A nanobody against a YopX family protein from Blautia

Target, the Blautia YopX family protein: MKRIIDGMEMKFRIFDCIHKTTWIAGTDQHDTFHIWEDNQVSYYNYQTGEPSLLPGEEMPDDGSGYILMRYTGKHDAEGNEVYEGDVIENPDGVQMEIRYGVYQGYCPADRCFMDSVGFYAVGEGLPEMPIGCLEDYAVVVGNVWENPELKVGGPSGESNQI

Starting nanobody: QVQLVESGGGLVQAGGSLRLSCAASGRTSSIFAMGWFRQAPGKERDIVAAINWFILETYYADSVKGRFTISRDNAKNTVYLQMNSLKPEDTAVYYCNADYYLGGERDIGDSWGQGTQVTVSS

A model of the two together, with the target as the first chain:
């Protein structure tokens, strides 16, 4: 059964920055979250005990080890769920990163930038724009956490070396 | 620099149809939106329809929804306006517009066609 608040499905993708793993969370009633700045999250499921610690590891409690990616509630043209941090490609090969937050979207009808809150797309050399109907044009090609080379403007810390 | 060439305007009876075309040339790779605006005598230039070039989202003025359709042909850098069920109040000069990104934040350039007259007689 889907959890829905304000017409949006409550589902997240979590990236573990230490172990480089991902999973889907928020659909299990035993999931707990504490959300920090810049998509950082402390996550724990008190039924499974996840995440498990390796010997000598401490559980991060400031959100520094995990990144939360919101589900957009939409699918791409191939039926994949689209999350914050995903990189999508349109039919012309233009790549755009999906973000969530306050953005200034360009409205072609009014020919001006407008303040908005929600999911938005960014591309190299492009203005911020709404995500639109993703299933009509988009194909997910990766995400900026598992594929840092895809991040618009490059990964944090400016390096594209892997 | 983007140049726009419009075609398809003319005189038509009420209830008729016209198809406007607007071909872009020049530095077309930076175009991110195209659209049609119209200006009737004594009125301001108003949006008719627009299309986002990347997310393919379309916009229509309420007065034309269900009657007009905007579409694009990316291979030709061309946008079309199919106008059906035309009314005398659709009489105006129709302008093609292209918005293009200059590379800076909010750095938008634009180009306009010279306009094409559409006259709908009763």
């Amino acid at each position: 059964m889907k959890r829905i608040i304000d017409g949006m499905e409550m589902k997240f993708r979590i990236f573990d920055c230490i172990h480089k793993t991902t999973w889907i969370a928020g659909t299990d009633q035993h999931d707990t979250f504490h959300i920090w700045e810049d998509n950082q999250v402390s996550y724990y499921n008190y039924q499974t005990g996840e995440p498990s610690l390796l010997p000598g590891e401490e559980m991060p409690d400031d959100g520094s080890g995990y990144i939360l990616m919101r589900y957009t509630g939409k699918h791409d043209a191939e039926g994949n769920e689209v999350y914050e941090g995903d990189v999508i490609e349109n039919p012309d090969g233009v790549q755009m990163e999906i973000r969530y937050g306050v953005y200034q979207g360009y409205c072609p009808a009014d020919r001006c930038f407008m303040d908005s809150v929600g999911f938005y797309a960014v591309g190299e050399g492009l203005p911020e724009m709404p995500i639109g109907c993703l299933e009509d044009y988009a194909v997910v090609v990766g995400n900026v956490w598992e594929n840092p080379e895809l991040k618009v403007g490059g990964p944090s810390g400016e390096s594209n070396q892997i | 620099q983007v140049q726009l060439v419009e075609s398809g305007g003319g005189l038509v009876q009420a209830g008729g149809s016209l198809r406007l075309s607007c071909a872009a040339s020049g530095r077309t790779s930076s175009i991110f939106a195209m659209g049609w605006f119209r200006q009737a005598p004594g009125k301001e230039r108003d949006i008719v329809a627009a299309i986002n070039w990347f997310i393919l989202e379309t916009y229509y003025a309420d007065s034309v929804k269900g009657r007009f359709t905007i579409s694009r042909d990316n291979a030709k850098n061309t946008v079309y306006l199919q106008m059906n069920s035309l009314k005398p109040e659709d009489t105006a000069v129709y302008y093609c517009n292209a918005d293009y990104y200059l590379g800076g934040e909010r750095d938008i350039g634009d180009s306009w066609g010279q306009g094409t007259q559409v006259t709908v007689s009763s």

Residues are numbered sequentially along each chain, without an antibody numbering scheme. All structures and binding effects here are model predictions, and experiments might show otherwise.

The site was largely hydrophobic. From the binder's CDR2, Phe54 lay against target Val94, Met96, Leu126 and Met129, with Ile55 and Leu56 nearby on target Tyr137. CDR1 and CDR3 covered target Tyr106, Phe113 and Pro127. Two target charges had partners: Arg111 paired with binder Asp99 and Asp110, and Asp92 with framework Arg72. The starting nanobody served as the first working design.

The first variant changed Ile55 to Val in CDR2, where the isoleucine touched target Met129, Pro130 and Tyr137. It ranked lower. Valine traded Pro130 for target Met96 and Ile131, while binder Asn74 lost its hydrogen bond to target Asp92. The shorter side chain may have settled the loop less favorably.

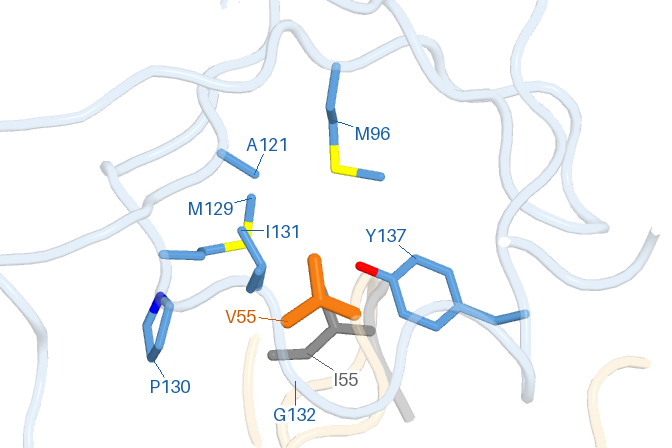
Ile55 to Val near target Met96, Met129, Pro130 and Tyr137, with the old side chain gray, the new one orange and target residues blue. Throughout, dashed lines are the polar contacts of just the one model drawn; the description keeps to bonds found in a majority of the models.

Next came Tyr59 to Ile in CDR2 with Ile108 to Leu in CDR3. The tyrosine had rested on target Pro108 and Ala109, the isoleucine on target Tyr106 and Phe113. Predicted affinity hardly moved, and neither edit was kept. Ile59 held both partners and Leu108 only Phe113, suggesting some tolerance for other hydrophobic shapes.

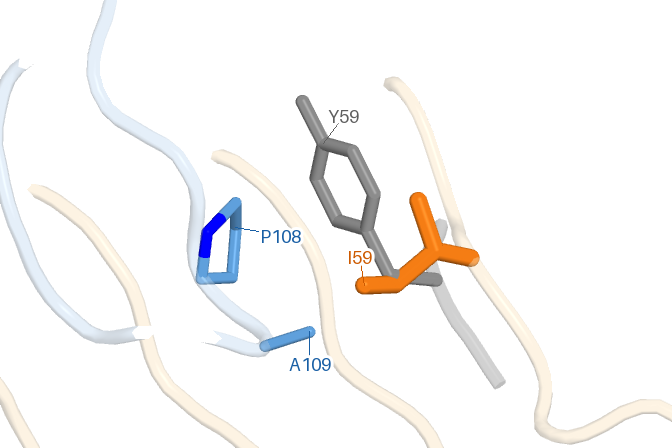
Tyr59 to Ile beside target Pro108 and Ala109.

Ser30 to Asn in CDR1 was paired with Tyr100 to Leu in CDR3. Neither original residue made lasting contact with the target. This variant was predicted to bind better and became the working design. The new residues also stayed off the target, while binder Leu56 gained target Pro91 and binder Ala33 left target Pro108. These contacts do not explain the gain, and neither edit can be credited alone.

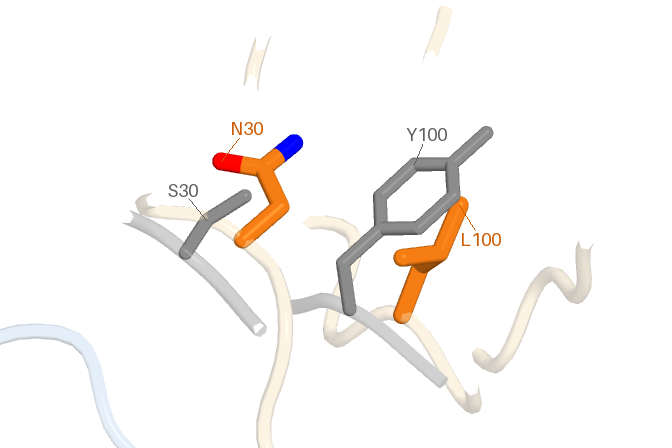
Ser30 to Asn and Tyr100 to Leu, with no target residue close enough to draw.

Ile108 to Leu was then tried by itself, the isoleucine now touching only target Phe113. The ranking was about level, so isoleucine stayed. Leucine reached target Tyr106 as well, but binder Asn74 let go of target Asp92, and such small shifts may have cancelled out.

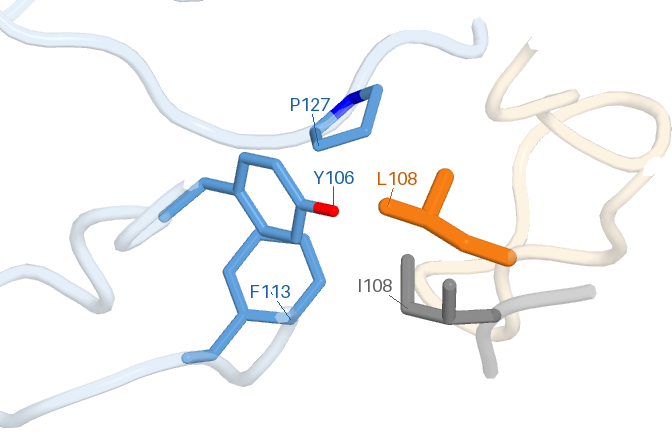
Ile108 to Leu with target Tyr106, Phe113 and Pro127.

Gly104 to Ser altered a CDR3 residue with no stable partner on the target. The modelled interaction got stronger, and the edit joined the working design. Serine found no partner either, but neighboring Glu105 replaced binder Arg106 on target Phe113. Among other shifts, binder Ile47 picked up target Pro108 and Ile55 regained target Met129. Serine allows fewer backbone conformations than glycine, so it may have steadied the loop.

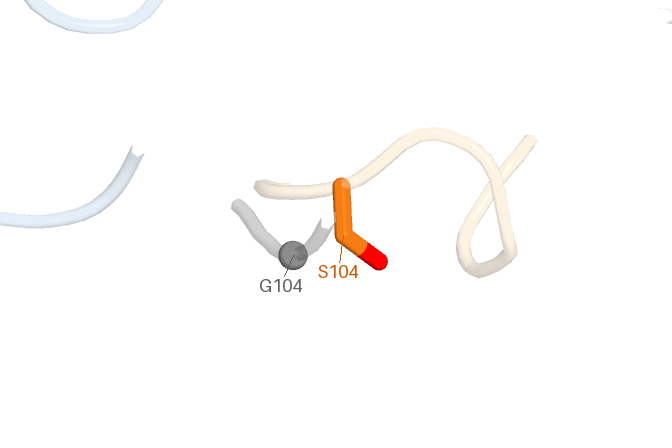
Gly104 to Ser, with no target residue within drawing range.

The next variant combined Phe54 to Leu and Tyr59 to Lys. The phenylalanine had covered target Val94, Met96, Leu126 and Met129, and the tyrosine target Pro108 and Ala109. Predicted affinity fell, and the pair was dropped. Leu54 preserved the backbone hydrogen bond to target Asn90 but no longer reached Val94 or Met96, and Lys59 came away from the target. Either loss of nonpolar packing could have been responsible.

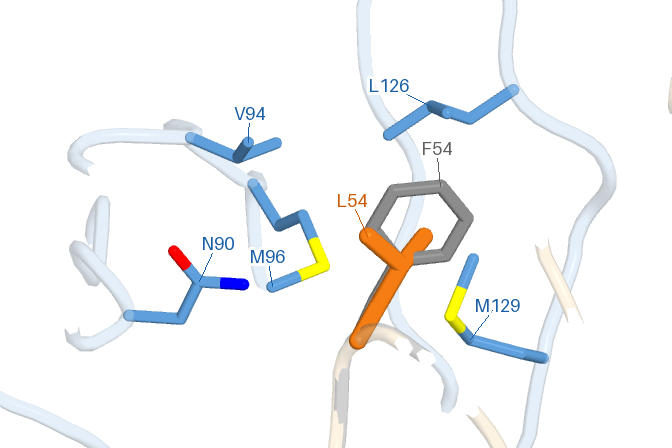
Phe54 to Leu among target Asn90, Val94, Met96, Leu126 and Met129.

Asp99 to Glu lengthened a CDR3 acid that lay against target Tyr106, hydrogen bonded to it, and formed a salt bridge with target Arg111. The variant ranked about the same and was not adopted. Glutamate made the same interactions, so there seemed to be room for its extra methylene.

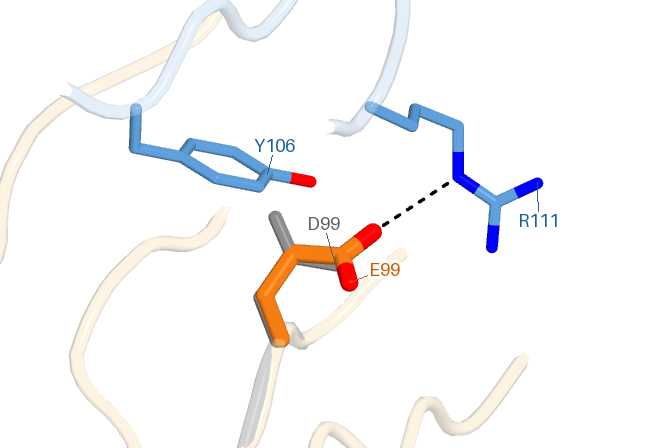
Asp99 to Glu with target Tyr106 and Arg111.

Asp99 to Glu then returned alongside Ala33 to Ile, at a CDR1 position where alanine only grazed target Tyr106. This pair ranked higher, and both edits entered the working design. Ile33 sat properly against Tyr106 while Glu99 maintained the polar contacts, although a few packing contacts elsewhere disappeared. Since Glu99 alone had been neutral, the larger hydrophobic side chain at 33 probably supplied the gain, perhaps in concert with the glutamate.

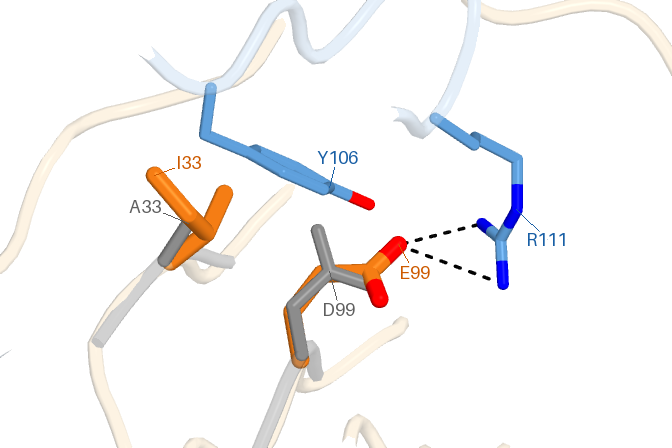
Ala33 to Ile and Asp99 to Glu with target Tyr106 and Arg111.

Ile33 to Phe and Ile55 to Val followed, replacing one residue on target Tyr106 and another on target Met129, Pro130 and Tyr137. Predicted binding was essentially unchanged, and both isoleucines remained. Phe33 added target Pro108, while Val55 again exchanged Pro130 for Met96. Valine had ranked lower on its own earlier, so the ring may have offset it, though the background now differed.

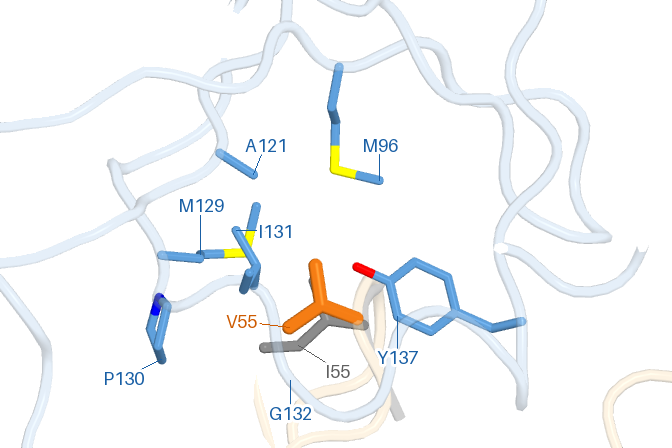
Ile55 to Val near target Met96, Met129, Pro130 and Tyr137.

Ile108 to Leu was tested in this newer background, with isoleucine still on target Phe113. It made no appreciable difference to the ranking and was left behind. Leucine met the same ring, which apparently accepted either isomer.

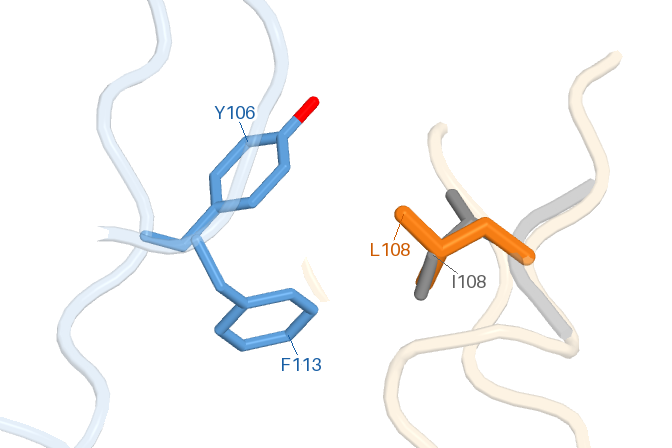
Ile108 to Leu beside target Tyr106 and Phe113.

Phe54 to Tyr added a hydroxyl to the ring lying on target Val94, Met96, Leu126 and Met129. The modelled interaction held steady, and phenylalanine was retained. Tyrosine reproduced that packing and the backbone bond to target Asn90, suggesting that the ring did the work and the hydroxyl was merely tolerated.

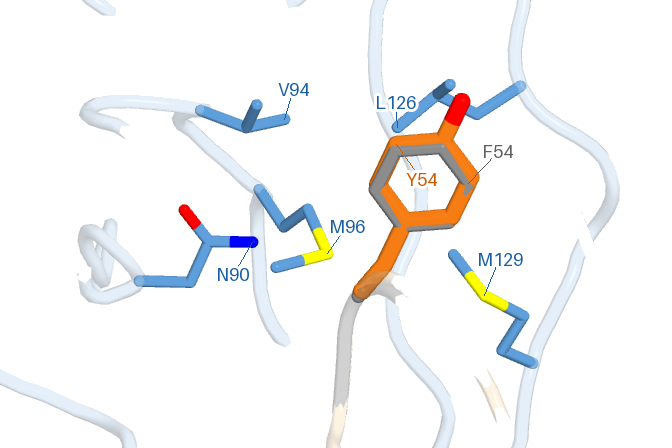
Phe54 to Tyr among target Asn90, Val94, Met96, Leu126 and Met129.

Another variant carried Phe32 to Val and Tyr59 to Leu. In CDR1, Phe32 had spanned target Tyr106 and Pro127, while Tyr59 by now touched only target Ala109. It was predicted to bind worse and was discarded. Val32 reached Pro127 alone, Leu59 kept Ala109, and binder Tyr101 and Glu105 both lost target Phe113. The missing ring at 32 seemed the likelier cause, but that edit was never isolated.

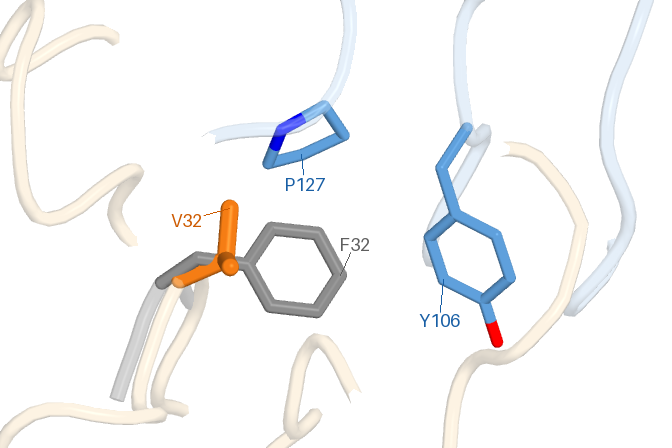
Phe32 to Val with target Tyr106 and Pro127.

Tyr101 to Phe removed the hydroxyl from a CDR3 ring touching target Phe113, Gly125, Leu126 and Pro127. The variant ranked alongside the working design without replacing it. All those contacts survived, so the hydroxyl probably contributed little.

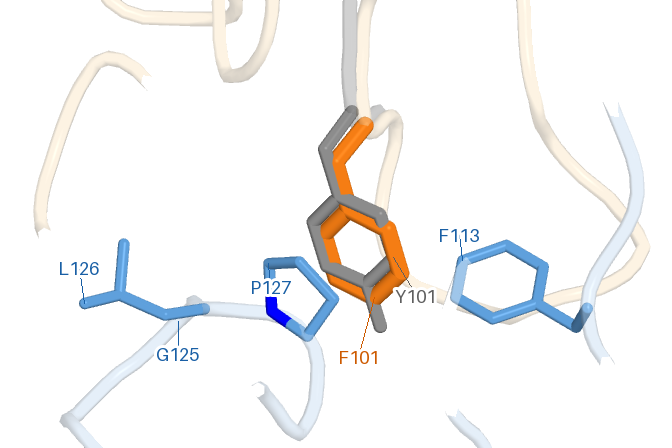
Tyr101 to Phe against target Phe113, Gly125, Leu126 and Pro127.

Glu105 to Ser shortened a CDR3 side chain that lay on target Gln104 and Phe113. Predicted affinity stayed about where it was, and the edit was not carried forward. Serine touched only Phe113, implying that neither the charge nor the reach to Gln104 mattered much.

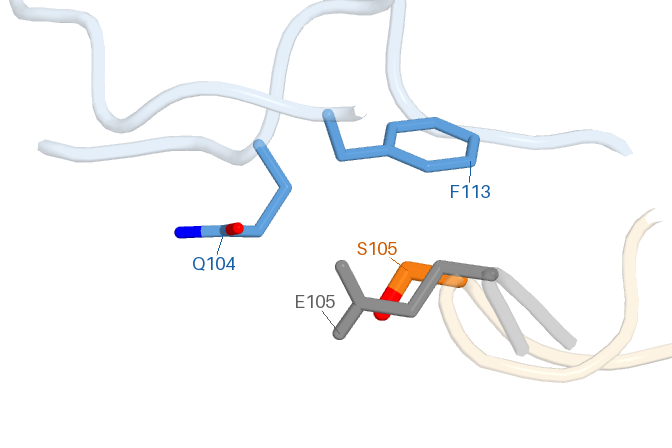
Glu105 to Ser near target Gln104 and Phe113.

Ile33 to Met came with Glu99 to Ala. Both old residues contacted target Tyr106, and the glutamate also paired with target Arg111. The modelled interaction was about as strong as before, and the working design stood. Ala99 still touched Tyr106 but gave up the hydrogen bond and salt bridge. Met33 extended to target Pro108 and binder Trp112 came against Arg111. New packing may have compensated, or the polar contacts may have been worth little while binder Asp110 still paired with the arginine.

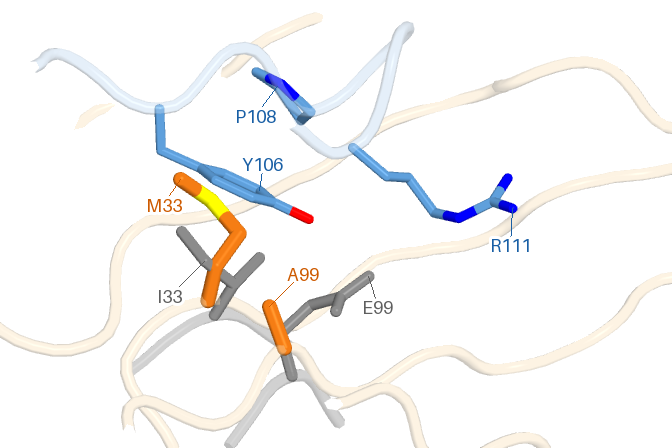
Ile33 to Met and Glu99 to Ala with target Tyr106, Pro108 and Arg111.

Glu57 to Tyr was combined with Tyr101 to Pro. The CDR2 glutamate had only brushed target Pro130 and Gly132, while Tyr101 lay across target Phe113 and Gly125 through Pro127. The variant ranked lower and was set aside. Tyr57 scarcely reached Gly132, and Pro101 retained only Pro127. Losing the ring and constraining the CDR3 backbone plausibly explained the decline, although Tyr57 could have contributed.

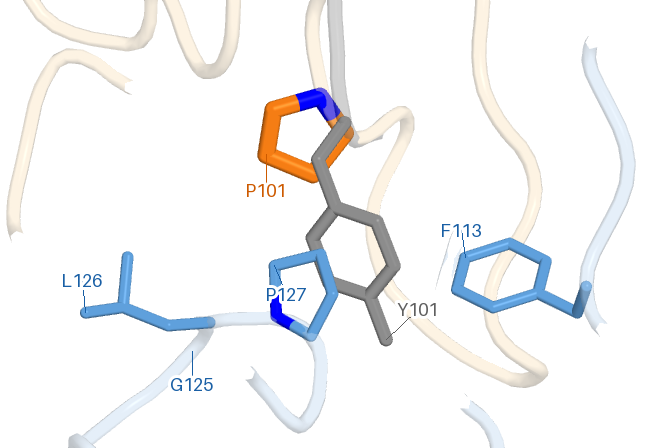
Tyr101 to Pro with target Phe113, Gly125, Leu126 and Pro127.

The best design overall carried Ser30 to Asn, Ala33 to Ile, Asp99 to Glu, Tyr100 to Leu and Gly104 to Ser. It ranked far higher than the starting nanobody, and its interface was predicted with confidence.

Final sequence: QVQLVESGGGLVQAGGSLRLSCAASGRTSNIFIMGWFRQAPGKERDIVAAINWFILETYYADSVKGRFTISRDNAKNTVYLQMNSLKPEDTAVYYCNAELYLGSERDIGDSWGQGTQVTVSS

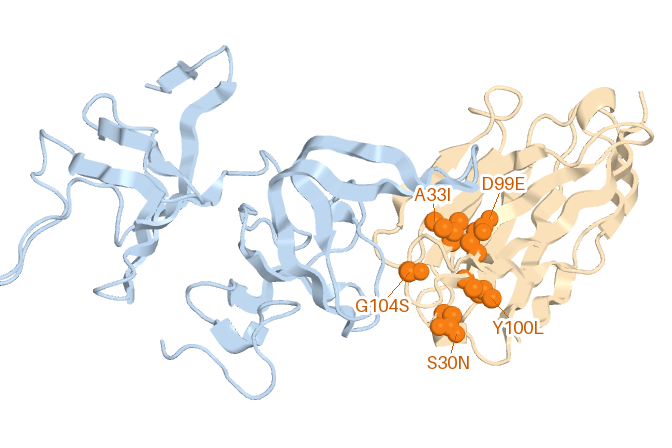
The final complex, with the target pale blue, the binder pale orange and side chains that differ from the start as orange spheres.

For this target, the predictions favored broad hydrophobic coverage, with aromatic rings at binder positions 32, 54 and 101. Phe and Tyr served about equally at 54, on the patch around target Met96 and Met129, and at 101, along target Gly125 to Pro127. They also favored a hydrophobic residue larger than alanine at 33, against target Tyr106, and Ile over Val at 55, while 108 accepted Ile or Leu. Acids at binder 99 and 110 faced target Arg111, and binder Arg72 faced target Asp92, although the acid at 99 was dispensable alongside Met33. Away from direct contact, Ser104 and the pair Asn30 and Leu100 were preferred. The changes to avoid, on the evidence of paired edits, were replacing those three rings with smaller side chains and putting lysine at 59 beside the target's nonpolar Pro108 and Ala109.